Mutating a minibinder against a Rhodothermales DjlA domain protein

The target is a co-chaperone DjlA N-terminal domain-containing protein from Rhodothermales, and the sequence used may be one domain of it.

Target sequence: MIERDFLLRQVHQLAQVLAAVIGRRGEGDHVEAEEALAEGLQSTLGVRLDRLRAMSRPEVTALVSEDGAVSAEKAVALADVLSEDAEAEGRVRARWLYEAALAVGGPVPFDVQARLDALPEG

The starting design is a 92-residue minibinder: GVEELLEGFSEESKALLRRVNAKLMKLVSKPRITARDVNAVFFSIVDEAEGSPLSLDIIGFVKKFLGSGKVTEESFIEAWKEFLRKLRAHLQ

Predicted structure:
Amino acid sequence: MIERDFLLRQVHQLAQVLAAVIGRRGEGDHVEAEEALAEGLQSTLGVRLDRLRAMSRPEVTALVSEDGAVSAEKAVALADVLSEDAEAEGRVRARWLYEAALAVGGPVPFDVQARLDALPEG
Amino acid sequence: GVEELLEGFSEESKALLRRVNAKLMKLVSKPRITARDVNAVFFSIVDEAEGSPLSLDIIGFVKKFLGSGKVTEESFIEAWKEFLRKLRAHLQ
């Protein structure tokens, strides 16, 4: 199905964004980590980072939904990326996305609850 | 050992897990591990895992292990075995 192919491509692209952000931060390049995050989200989802940080829970949930149903894979992939946002507002959206993935009731990575619990409070 | 913990996975998943194991073992066995080494291995594993039903589990493990500050051969072997036990139990 064409929608499944786009979903899997987006999941893979989000994983590449995650690796880029972590890689830049590990090299001490915090400005470049921010740029990698913003460019990756724009390229993958067509969404500006500053817009994403301001989205409501329903809006961010819609980004990871297909025909009104949350894709657990996409939700976890995006949450993993946003968990690495230096700004608290990005991490708030990561929390909402992990919660959405857990609420689906289908298969998710076994440690999604642990990933959610590990998010900084601030 | 590790090979016993692969019992129960599909042949495609076993092959992927073996390749990830080998890449991480090669990394942790280096006398000096740089941030560039870590990044290169992480990207390689992301690419390798594309399309696998285990991809997000593997990526989660790699992110957690490489961020732990204990990137040694001994810590990897123990963490990898525990990951496989949990992953196998989760899929059953």

The site spans a helical stretch of the target from V11 to E27, further helical residues including E73, V76, A77, S83, E84 and R115, and a loop from V108 to D111. All structures and binding effects described here come from prediction, and none from experiment.

The first design changes G to Y at position 60, in binder helix 4, and predicted affinity rises. Glycine only grazes target R115, whereas tyrosine lies against both D111 and R115. The ring probably fills space that glycine leaves empty, although binder L56 loses a backbone hydrogen bond to R115. The mutation is kept.

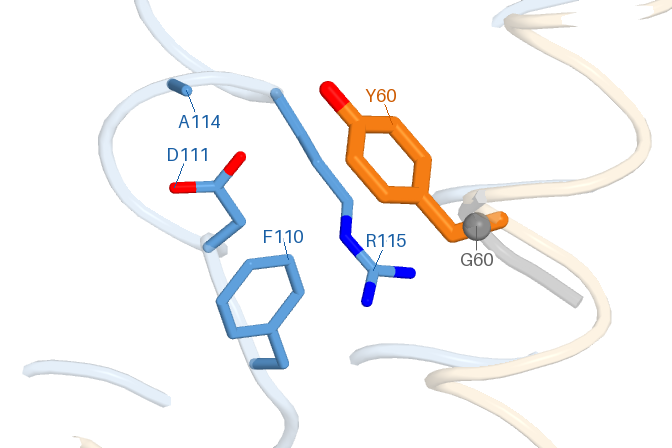
G to Y at position 60 near target F110, D111, A114 and R115, with the old side chain gray, the new one orange and target residues blue. Each close-up shows one of several predicted models, with close polar atoms joined by dashes; the description keeps to bonds found in a majority of the models.

Changing F to W at position 43, in helix 3, is predicted to destabilize the complex greatly relative to the best design so far. Phenylalanine rests on target A19 and A20. Tryptophan instead touches A20 and G23 and hydrogen bonds to E27, while the binder shifts and its N39 loses hydrogen bonds to G23 and E27. The larger ring may not fit this surface of small residues without displacing the helix.

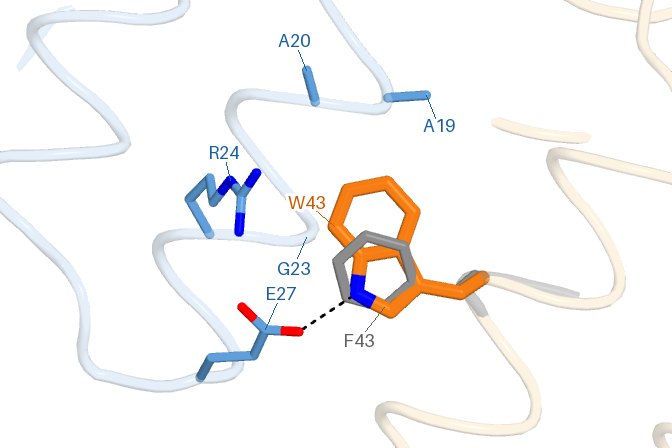
F to W at position 43, with the old binder laid onto the new pose, near target A19, A20, G23 and E27.

With D to E at position 57, in helix 4, predicted affinity falls sharply. Aspartate touches target F110 and hydrogen bonds to its backbone. Glutamate keeps only the touch, and binder Y60 loses contact with target D111. The charge is unchanged, so the extra length is the likely problem.

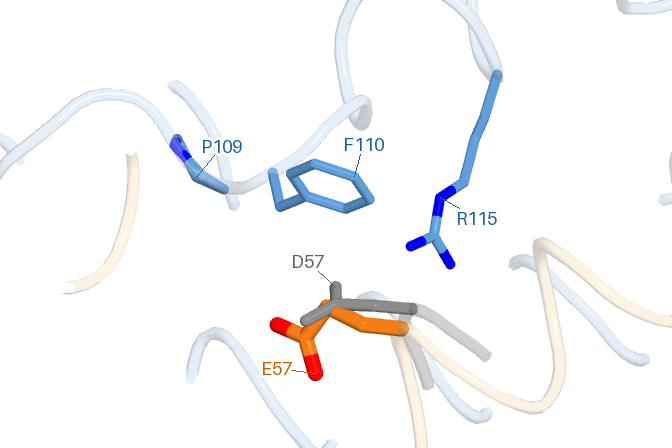
D to E at position 57 beside target P109, F110 and R115.

Replacing K with V at position 63, also in helix 4, is expected to give a far weaker binder. Lysine lies against target I22 and forms a salt bridge with E84, whose charge a short, neutral valine cannot complement. The prediction finds no reliable placement for this design, so its contacts cannot be read.

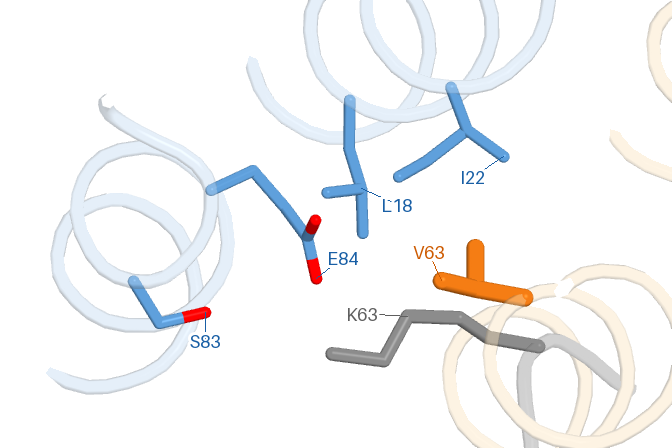
K to V at position 63 near target L18, I22, S83 and E84.

The next mutation, F to R at position 42 in helix 3, is predicted to stabilize the complex. Both side chains cover target A19 and I22, as arginine's long carbon stem allows. Elsewhere, binder D57 gains a salt bridge with R115 and binder K63 a hydrogen bond to S83, while Y60 loses its D111 contact. The benefit may therefore be indirect. R42 joins Y60 in the best design so far.

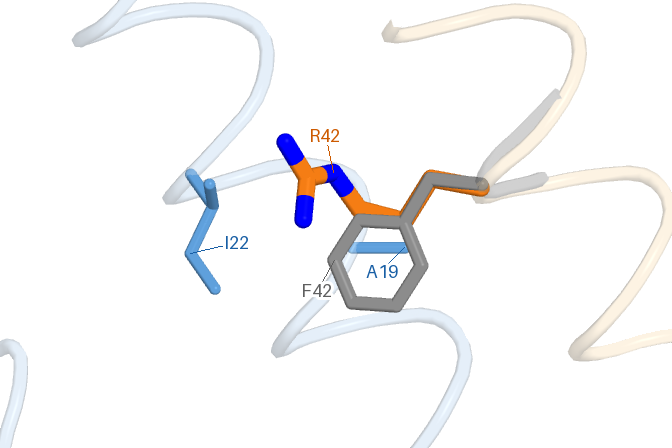
F to R at position 42 against target A19 and I22.

For V to L at position 62, in helix 4, predicted affinity drops steeply. Neither residue touches the target consistently, and the contacts gained elsewhere, binder I59 with A15 and Y60 with D111, do not explain the loss. Leucine might disturb the binder's own packing.

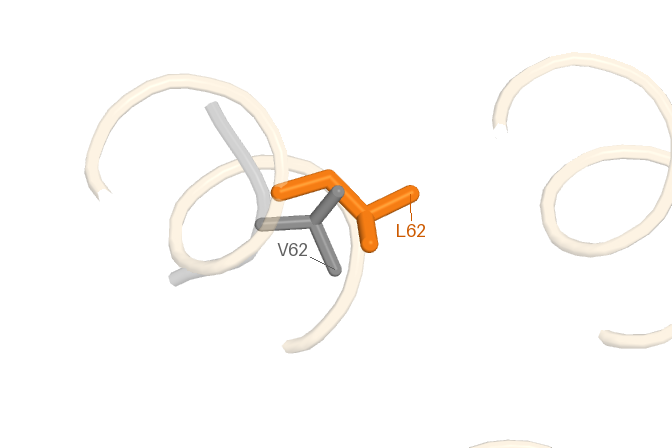
V to L at position 62, with no target residue close enough to be drawn.

The design with S to L at position 55, in helix 4, is expected to be a stronger binder. Serine has no lasting contact, but leucine reaches target V11, H12 and A15, plausibly burying a largely nonpolar patch. Binder V46 and L56 gain backbone hydrogen bonds to H12 and R115 respectively, and Y60 meets F110, though the D57 salt bridge disappears. L55 is carried forward with R42 and Y60.

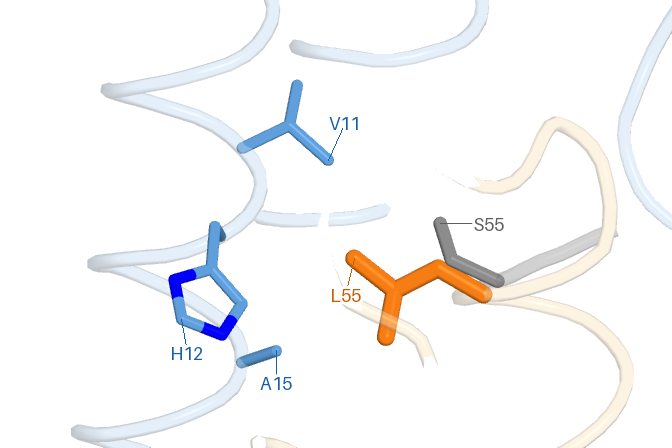
S to L at position 55 beside target V11, H12 and A15.

Going from Y to A at position 60 lowers predicted affinity. Tyrosine now spans target F110, D111 and R115, of which alanine retains only R115, and binder L56 loses its backbone hydrogen bond. Together with the glycine result, this suggests that the position needs enough bulk to reach the target loop.

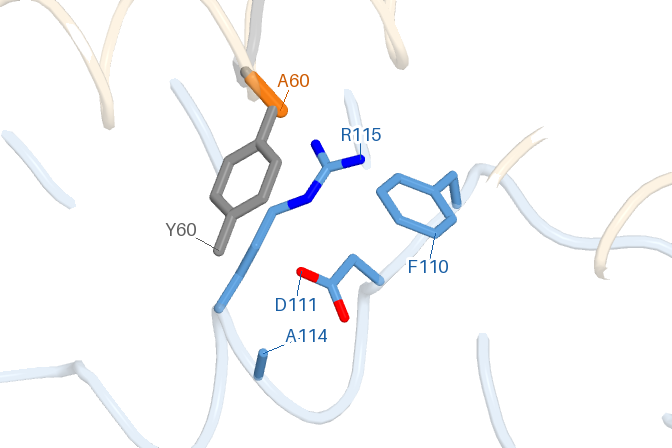
Y to A at position 60 near target F110, D111, A114 and R115.

F to L at position 83, in binder helix 5, is predicted to destabilize the complex. Both residues touch target F110, but with leucine, binder Y60 loses F110 and H90 loses P109. A new salt bridge from binder K86 to D111 does not compensate. An aromatic ring probably supports the cluster around F110 better.

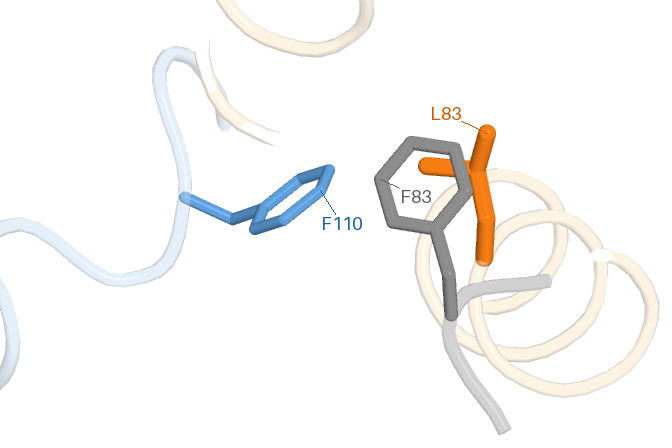
F to L at position 83 against target F110.

After D to N at position 47, in helix 3, predicted affinity is essentially unchanged. Aspartate brushes target H12 and Q16, and asparagine forms a hydrogen bond to Q16. A bond at the rim may offer little over bonding to water. D47 stays.

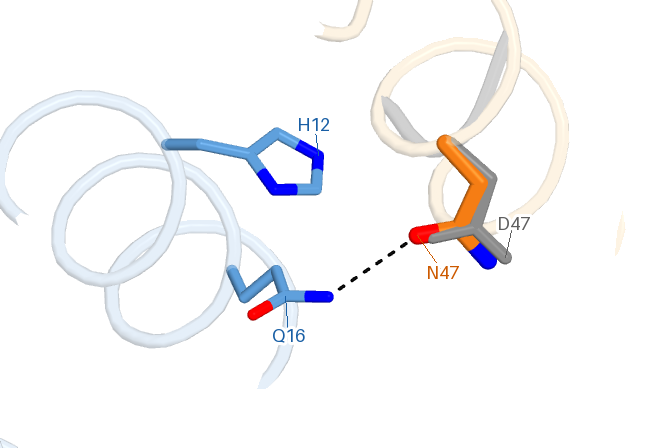
D to N at position 47 near target H12 and Q16.

Mutating K to G at position 63 is predicted to destabilize the complex severely. Lysine by now touches target I22, hydrogen bonds to S83 and pairs with E84, while glycine holds no steady contact. Glycine can also loosen a helix, but the similar result with valine points to the loss of lysine's reach and charge as a shared cause.

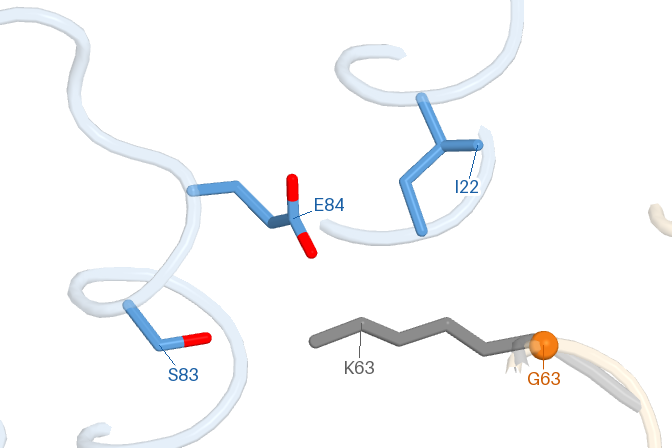
K to G at position 63 near target I22, S83 and E84.

A design carrying D to S at position 57 is expected to bind about as well as the best design so far. Serine gives up aspartate's contact and hydrogen bond with target F110 and only skims P109 and R115, and binder L56 and Y60 lose loop contacts too. That bond thus seems dispensable, which suggests that glutamate suffered from its length more than from the missing bond. D57 is retained.

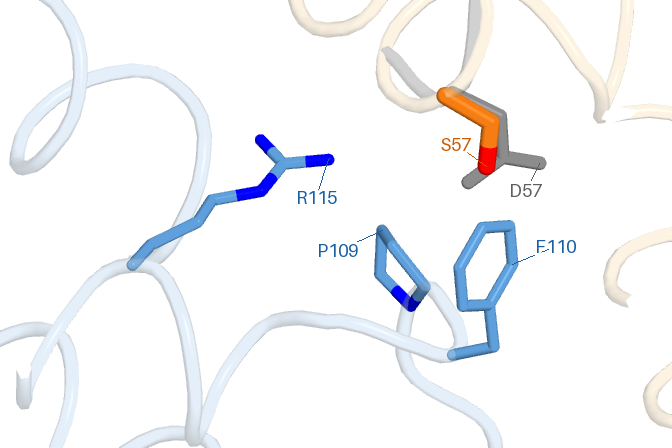
D to S at position 57 beside target P109, F110 and R115.

E to R at position 50, in a binder loop, leaves predicted affinity about level. Either side chain leans on target H12, and no other contact changes. The charge here seems to matter little, and E50 remains.

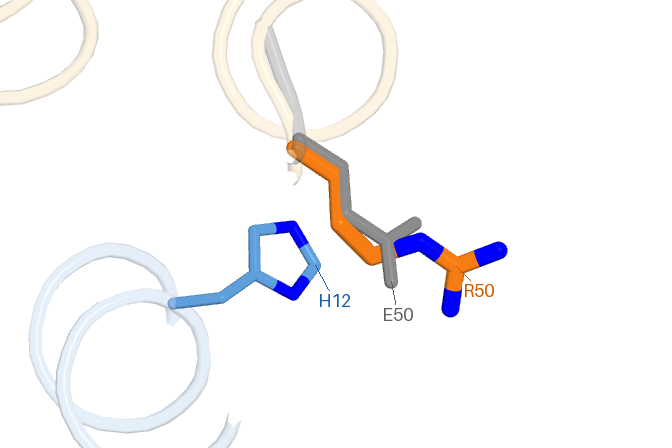
E to R at position 50 next to target H12.

With R to L at position 42, the design is expected to be a weaker binder. Leucine covers target A19 and I22 just as arginine does. Binder L56 loses its backbone hydrogen bond to R115, while A35 gains contact with E27 and Y60 a hydrogen bond to D111. These changes give no clear explanation. Since arginine outperforms both nonpolar residues, its charge may suit this acidic target.

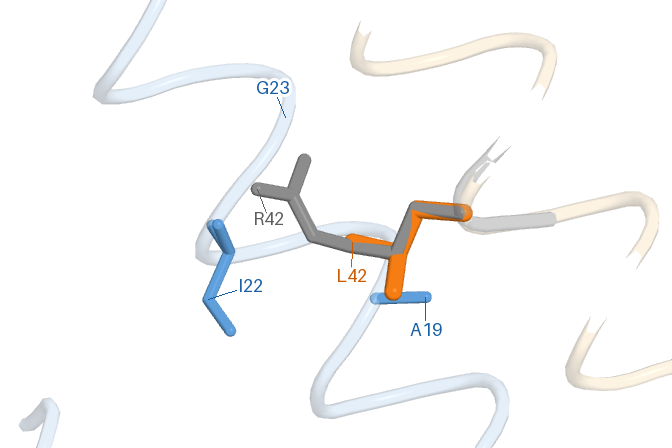
R to L at position 42 near target A19, I22 and G23.

Predicted affinity falls a long way with V to N at position 46, in helix 3. Valine sits against target A15 and Q16. Asparagine keeps the backbone hydrogen bond to H12 but trades that packing for hydrogen bonds to Q16 and the A15 backbone, and binder L55 loses A15. The new bonds probably cannot repay the cost of putting a polar group into a snug nonpolar contact.

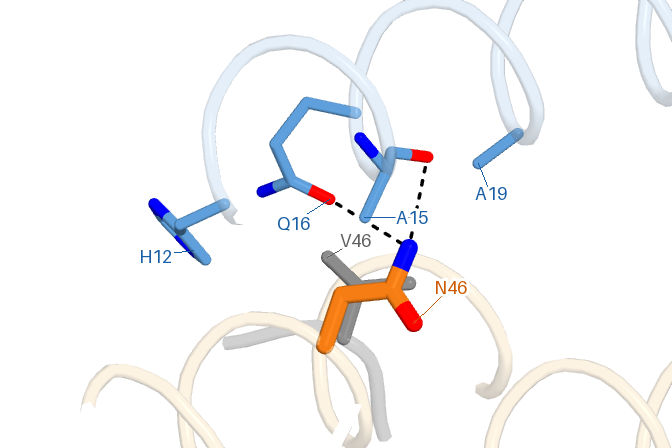
V to N at position 46 among target H12, A15, Q16 and A19.

Changing L to R at position 56, in helix 4, is predicted to destabilize the complex drastically. Leucine nestles among target V11, E73, V76, A77 and P109. With arginine, no trustworthy binding arrangement emerges. This mostly nonpolar pocket likely cannot house a long, charged side chain, even with E73 nearby.

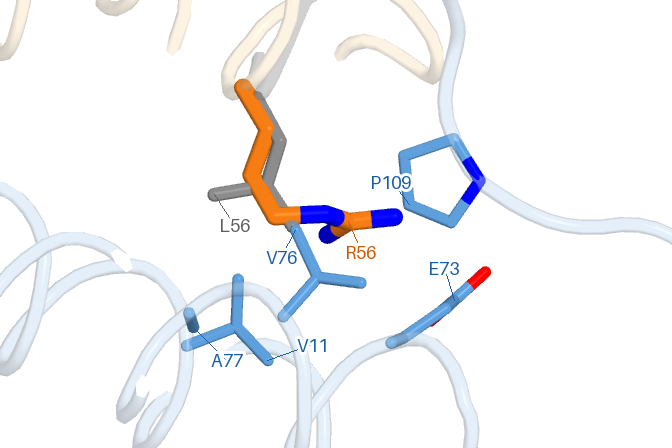
L to R at position 56 among target V11, E73, V76, A77 and P109.

The best design overall combines F to R at position 42, S to L at position 55 and G to Y at position 60. It is expected to be a far stronger binder than the starting design, and its interface is predicted with confidence.

Final sequence: GVEELLEGFSEESKALLRRVNAKLMKLVSKPRITARDVNAVRFSIVDEAEGSPLLLDIIYFVKKFLGSGKVTEESFIEAWKEFLRKLRAHLQ

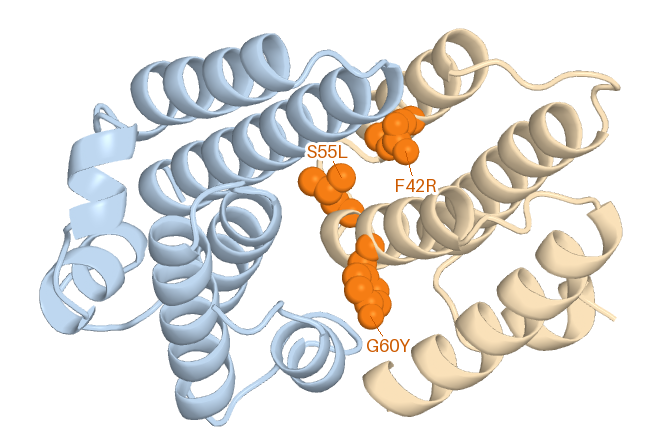
The final complex, with the target pale blue, the binder pale orange and side chains that differ from the start as orange spheres.

Against this target, the predictions favor a nonpolar center, with binder L56 in the pocket by V76 and A77, L55 over V11, H12 and A15, and V46 against A15 and Q16. At the target loop around F110, they favor aromatic rings at binder positions 60 and 83. They also favor lysine at binder position 63, reaching target S83 and E84, and arginine at 42, lying over A19 and I22. Binder positions 47 and 50 tolerate the polar swaps tried, and 57 accepts a short aspartate or serine. The changes to avoid, by these predictions, are a polar residue at 46, a charge at 56, small residues at 60 or 63, and larger side chains at 43, 57 or 62.